The surface covered by this binder was a largely helical patch of ArsD, the arsenite efflux transporter metallochaperone from Lactobacillales, where exposed nonpolar side chains lay among polar groups and neighbouring loops. A 68-residue minibinder met it with its second and third helices. All structures and binding outcomes here were computed, not measured in a laboratory.

Target sequence: MKKVEVFEHALCCSTGVCGPSVKPELITITLVSNKLKDNPDIEFNRYNLNTDTEEFVKNPKVIEAMHKKDKSDKLPITLVDDEIVKTGSYPTVKEYEEYTGVSLTNIKQEVK

Starting binder: HFEGMMSEFSKEQREMAKFIMFLAIYELERATSRRAKRRIIRKYLRIWERMFGKDALRILIAYLRTLL

Modelled complex:
């Protein structure tokens, strides 16, 4: 079983994502998550800082990455089998395919 | 003040308290309204109480008041 975890900003109200438009990368991760939810070989989890705070507290690698002194915003952070593979932006559809080994070609990233 | 109160925590409890405080500050610095800040504070008070009990809640409340 492959485990993919995406630790996300507090997406509504606390970080300014509550605007009138939804970013394409949020549509993409929603579609990818839905495609993978019935796949017994993949565990795909999203953790929202607003509602899933305790998952952040339990993950020293995520906290350490968020604490880096270079002042860049490190969220979202993506882990595959407990190792960080990407920070600062969501994976692309190709990257999700690389992480999971599952074809996602029916999910087009039409907007970045 | 805050660090002195943590001296009674185990090493593991002190690490977790520091993680919780880091996340609270991270969210509060990014909050855009007083309503959002109140919601964040309520959330972290509940997490703190669940992990450390009601007696330790005074520590978090005192610290968060200095941030507002």
């Amino acid at each position: 079983m492959k485990k993919v975890e995406v630790f996300e900003h507090a997406l509504c109200c606390s970080t300014g994502v509550c605007g009138p438009s939804v970013k394409p990368e949020l549509i993409t991760i929603t579609l990818v998550s839905n495609k993978l939810k019935d796949n017994p070989d993949i565990e795909f989890n999203r953790y929202n800082l607003n509602t899933d705070t305790e998952e952040f507290v339990k993950n020293p690698k995520v906290i350490e990455a968020m604490h880096k002194k270079d002042k860049s915003d490190k969220l979202p952070i993506t882990l595959v089998d407990d190792e960080i593979v990407k920070t600062g932006s969501y994976p692309t559809v190709k990257e999700y395919e690389e992480y999971t080994g599952v074809s996602l070609t029916n999910i087009k990233q039409e907007v970045k | 003040h805050f660090e002195g109160m943590m001296s009674e925590f185990s090493k593991e409890q002190r690490e977790m308290a520091k993680f919780i405080m880091f996340l609270a500050i991270y969210e509060l610095e990014r909050a855009t309204s007083r309503r959002a800040k109140r919601r964040i504070i309520r959330k972290y008070l509940r997490i703190w109480e669940r992990m450390f009990g009601k007696d330790a809640l005074r520590i978090l409340i005192a610290y968060l008041r200095t941030l507002l």

Each design was made from the best one so far, called the parent, and compared with it.

K43M in the binder was expected to lower affinity for the target. The lysine, on helix 3, had hydrogen-bonded to the target's backbone at L49 and N50, and had both bonded to and rested against T53. Methionine has similar reach but no side-chain donor, which may explain why the variant could not be placed reliably.

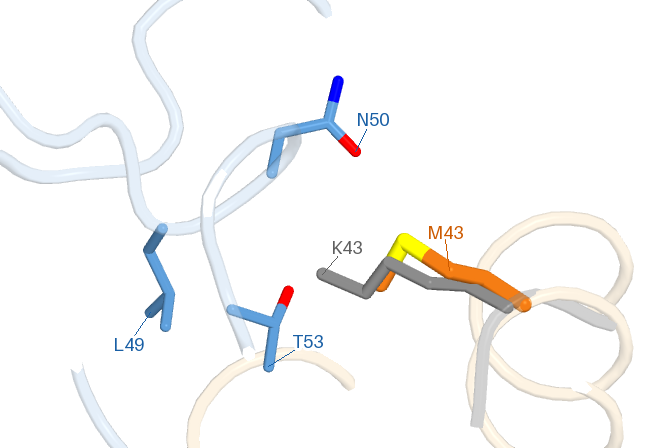
K43M is shown with the old side chain in gray, the new one in orange and target residues L49, N50 and T53 in blue. Here and below, any dashes link polar atoms that lie close in one sampled model; a bond that most other predictions lack is treated as absent in the text.

The binder bearing L23W+K43L+M51K was predicted to stick less well than the parent. Its L23, on helix 2, had nestled among target residues F56, V57, I63 and M66, while M51, on helix 3, had touched V57. No dependable pose emerged. Crowding by tryptophan, loss of the K43 hydrogen bonds and a charge beside valine were all possible causes.

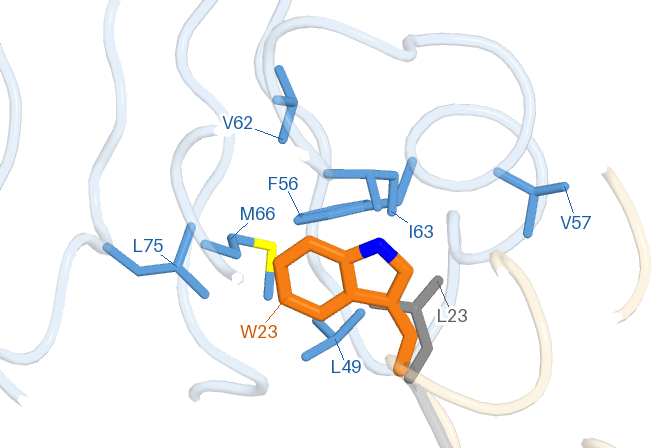
L23W is overlaid on the parent's pose, among target residues including F56, V57, I63 and M66.

The computed verdict on F22S was detrimental. The phenylalanine, on helix 2, had lain against the target's M66 and H67. With serine the binding mode became uncertain, plausibly because so small and polar a group could not cover that surface.

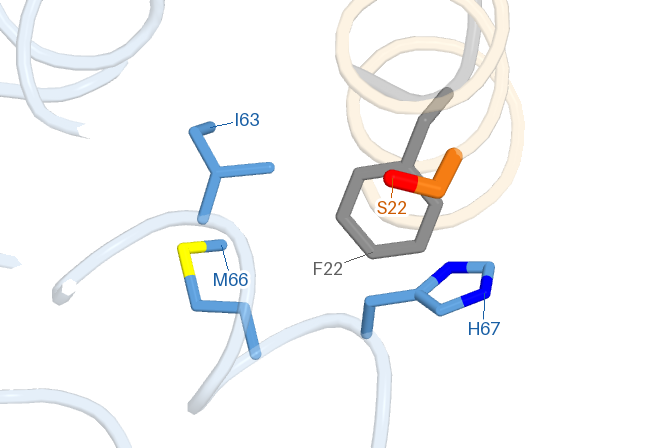
F22S is shown beside target residues I63, M66 and H67.

I20F+Y44T+R50N appeared to impair predicted binding severely. In the parent, I20 had touched the target's V57, Y44 had leaned on T53, and R50 had formed a salt bridge with E54. Both shape and charge pairing were altered, but without a trustworthy pose or separate variants the loss could not be apportioned.

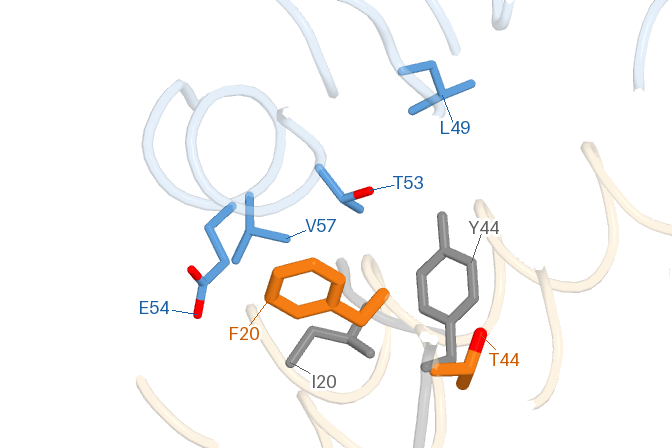
I20F and Y44T are overlaid on the parent's pose, near target residues L49, T53, E54 and V57.

With M51H in place, the binder was predicted to outbind the parent. This helix 3 position exchanged a nonpolar contact with the target's V57 for a hydrogen bond to E54, suggesting that an imidazole suited the nearby carboxylate better than methionine did. The change was carried forward.

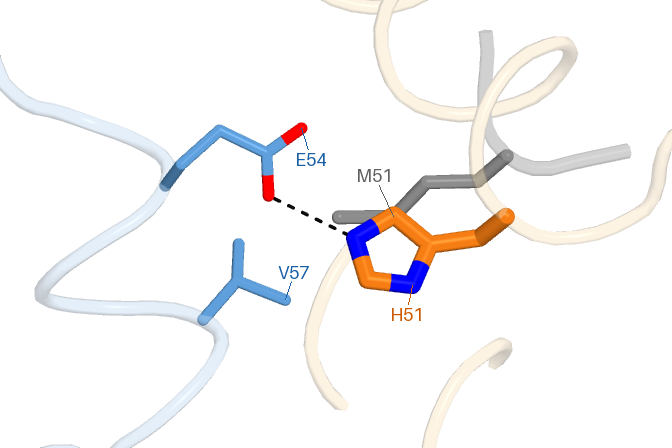
M51H is shown with target residues E54 and V57.

F22S, repeated in the new parent, was expected to reduce affinity. This time the contacts could be read: serine still touched the target's H67 but no longer reached M66, supporting the inference that the position needed nonpolar bulk.

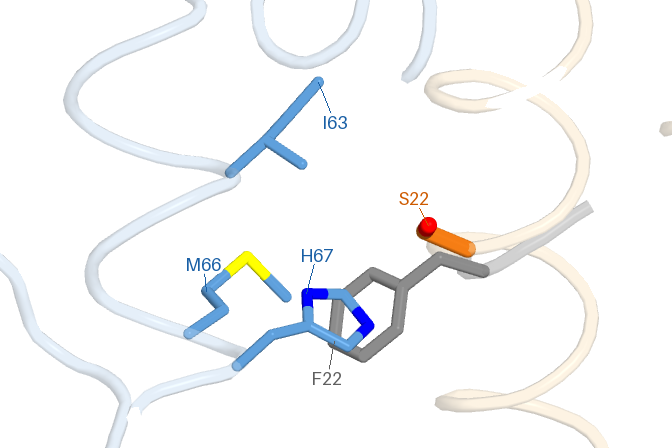
F22S is drawn against target residues I63, M66 and H67.

The binder bearing F22I was modelled as sticking better than the parent. Isoleucine also kept the target's H67 and gave up M66, but unlike serine it picked up I63. A branched hydrocarbon apparently found a useful alternative fit on this patch, and the design became the parent.

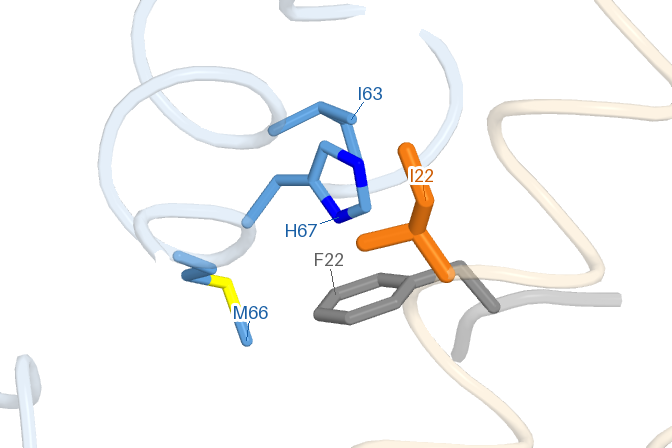
F22I is shown beside target residues I63, M66 and H67.

For E27L, the computed verdict was strongly detrimental. The glutamate, on helix 2, had rested against the target's L49, and its replacement left no reliable pose. Leucine might have seemed a natural partner for another leucine, and that contact did not explain so large a loss.

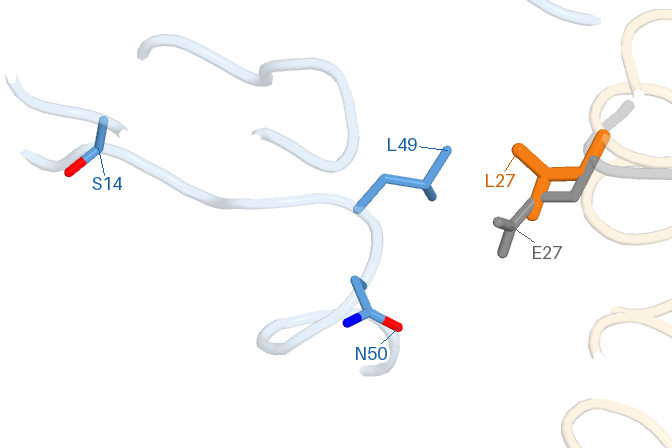
E27L is shown with target residues S14, L49 and N50.

F19W+E27D+R30H appeared to weaken binding in the prediction. Along helix 2, tryptophan retained the target's P60 and I63, aspartate retained L49, and histidine settled against H9, which arginine had only grazed. Binder H51 lost its packing against target E54. With so much preserved, the contacts identified no clear culprit.

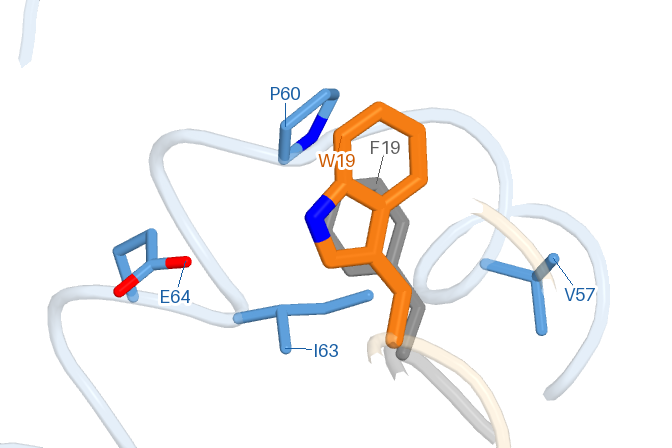
F19W is shown with target residues V57, P60, I63 and E64.

With I20S in place, the binder was expected to underperform the parent. Serine still touched the target's V57, but its helix 2 neighbours shifted: F19 gained V57, L23 traded V57 for L49, and Y26 lost L75. Isoleucine probably offered a better nonpolar match for valine and helped to seat the helix.

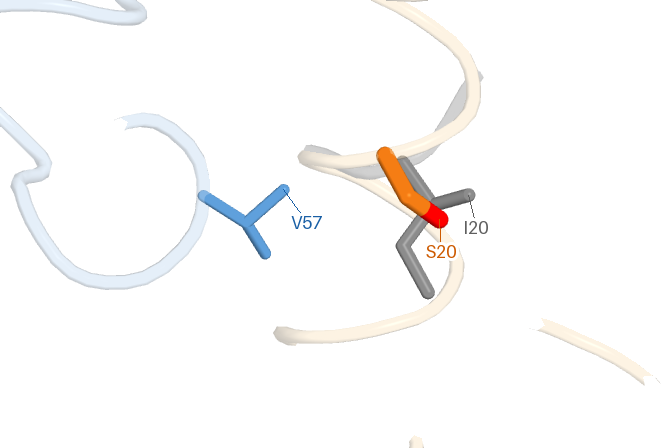
I20S is shown next to target residue V57.

F19R in the binder was expected to raise affinity. Arginine preserved the packing against the target's P60 and I63 and added a hydrogen bond to the backbone of V57. Its hydrocarbon stem could apparently stand in for the ring, while its tip supplied a donor that phenylalanine lacked. The change was kept.

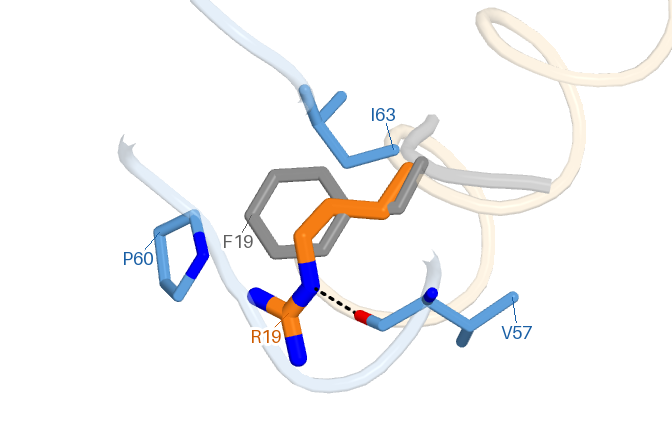
F19R is shown with target residues V57, P60 and I63.

The binder bearing L23A+E27L+Y44H was predicted to stick far worse than the parent. Leucine 23 had engaged the target's L49, F56, I63 and M66, whereas alanine only brushed the surface. The new L27 and H44 kept their respective target partners, L49 and T53, while binder K43 moved its backbone hydrogen bond from L49 to N50 and lost its packing against T53. Vacating the nonpolar centre was probably costly, but E27L had already been very damaging alone.

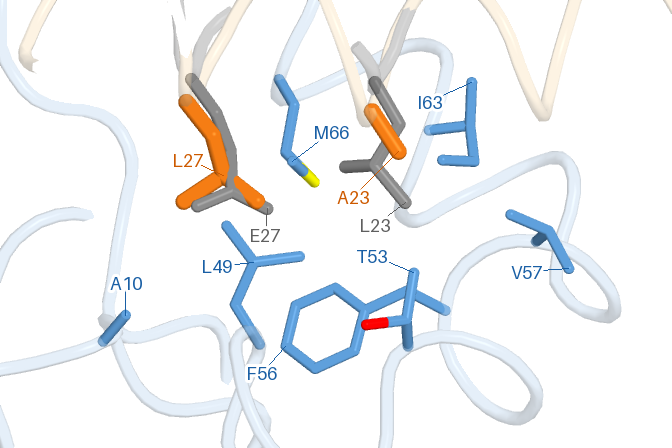
L23A and E27L are shown among target residues including L49, F56, I63 and M66.

The prediction for Y26H+R30E+H51E was unfavorable. Tyrosine 26, on helix 2, had spanned the target's M66 and L75 and hydrogen-bonded to D73; histidine held only M66, through packing and a backbone hydrogen bond. Glutamate 51 lost touch with the target's E54, as like charges might, and binder R19 and I20 lost their links to V57. Meanwhile E30 formed hydrogen bonds to target H9 and the backbone of A10 and L11, and E27 gained contacts with A10 and N50. These gains on the loops apparently failed to repay the losses.

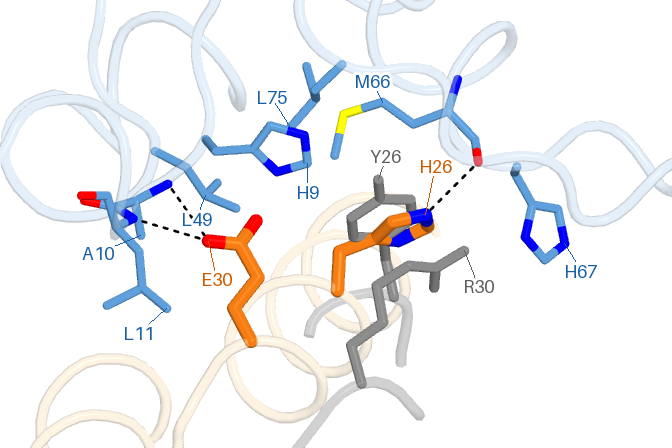
Y26H and R30E are shown with target residues including H9, A10, L11, M66 and L75.

E8G appeared to have little effect on predicted binding. Neither residue at this binder loop position made lasting contact with the target. Although R50 gained some packing against target E54, the parent was retained.

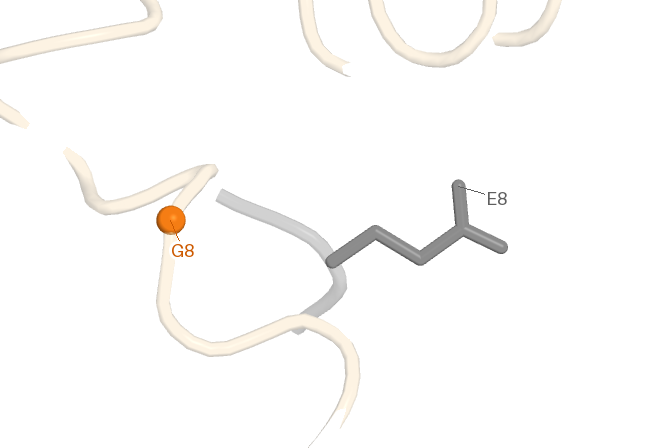
E8G is shown with the parent laid onto the new pose and no target residue close enough to draw.

With M16V+I22F+I25R in place, the binder was predicted to outbind the parent. All were on helix 2. Valine 16 only skimmed the target's V57, where methionine had packed, and position 25 made no steady contact before or after. The restored F22 now covered I63, M66 and H67 together, and binder K43 gained a hydrogen bond to the backbone of N50. The ring's broader coverage may have helped, but isoleucine had beaten it earlier, so no single change could be credited. All three were carried forward.

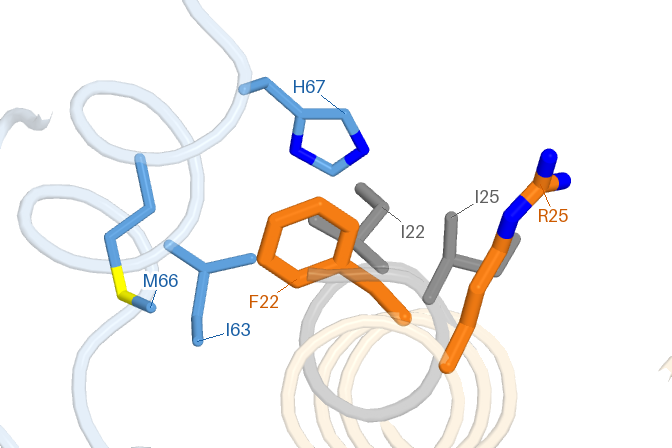
I22F and I25R are shown with target residues I63, M66 and H67.

K43Y in the binder was expected to lower affinity sharply. Tyrosine kept the contacts with the target's T53 and the backbone of N50 but lost the hydrogen bond to the backbone of L49. Target V57 also lost binder L23 and gained packing from R19. Taken with the earlier replacements, this suggested that a flexible, charged amine served the clustered oxygens better than a phenol or a nonpolar chain.

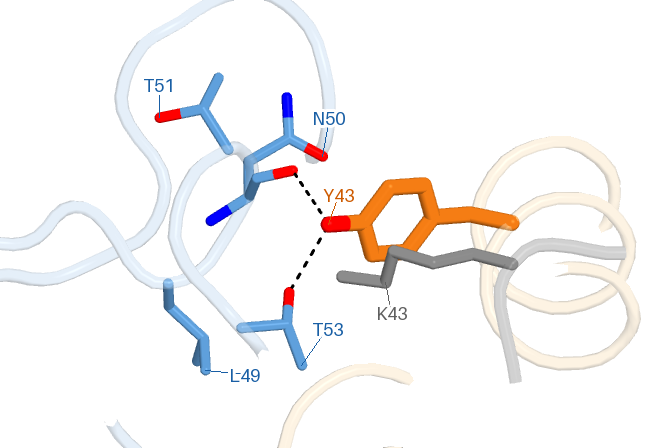
K43Y is shown with target residues L49, N50, T51 and T53.

The binder bearing R19L+F22Q+E27M was modelled as sticking far worse than the parent, and no credible pose was found. Leucine could not reproduce arginine's hydrogen bond to the target's V57, glutamine put a polar amide where a ring had covered I63, M66 and H67, and methionine replaced an already sensitive glutamate. Any of these could have contributed.

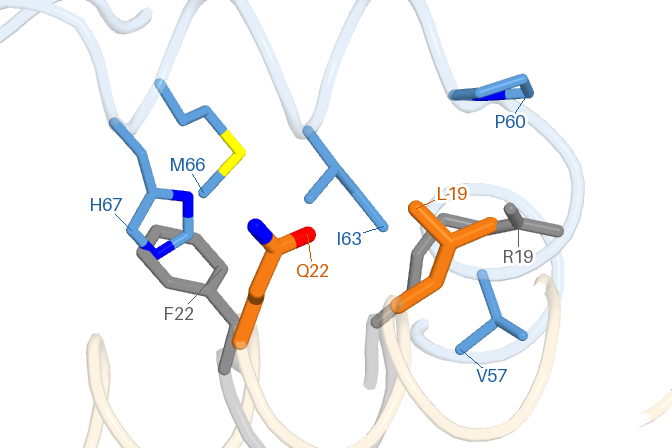
R19L and F22Q are shown with target residues V57, P60, I63, M66 and H67.

The best design overall was therefore the one produced by M16V+I22F+I25R. It differed from the start by M16V+F19R+I25R+M51H and was predicted to bind far better, with a confidently modelled interface.

Final binder: HFEGMMSEFSKEQREVAKRIMFLARYELERATSRRAKRRIIRKYLRIWERHFGKDALRILIAYLRTLL

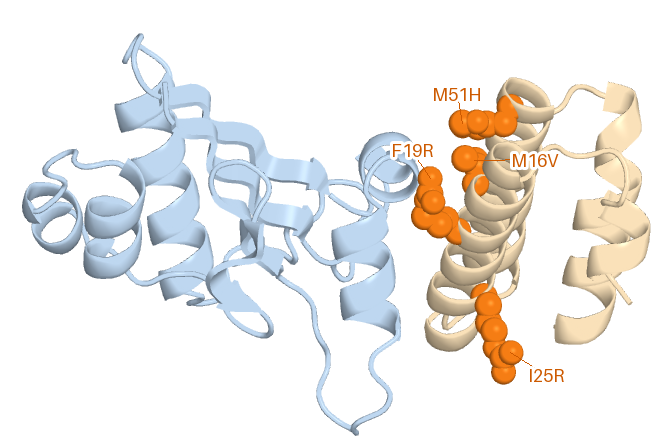
The final complex is shown with the target in pale blue, the binder in pale orange and the side chains that differ from the start as orange spheres.

For this target, the predictions favored a nonpolar centre edged with hydrogen bonds. On binder helix 2, that meant leucine at 23 against the target's F56, V57, I63 and M66, isoleucine at 20 against V57, and phenylalanine or isoleucine at 22, depending on the surrounding sequence. Arginine at 19 combined packing with a bond to the V57 backbone, tyrosine at 26 reached D73, and glutamate was preferred at 27 for reasons the contacts left unclear. On helix 3, lysine at 43 engaged the target's T53 and the backbone of L49 and N50, Y44 and I47 covered T53, and R50 and H51 paired with E54. The predictions disfavored serine at 20 or 22, leucine at 27, and methionine or tyrosine at 43. On the weaker evidence of combined changes, they also argued against resizing L23 or placing an acid opposite the target's E54.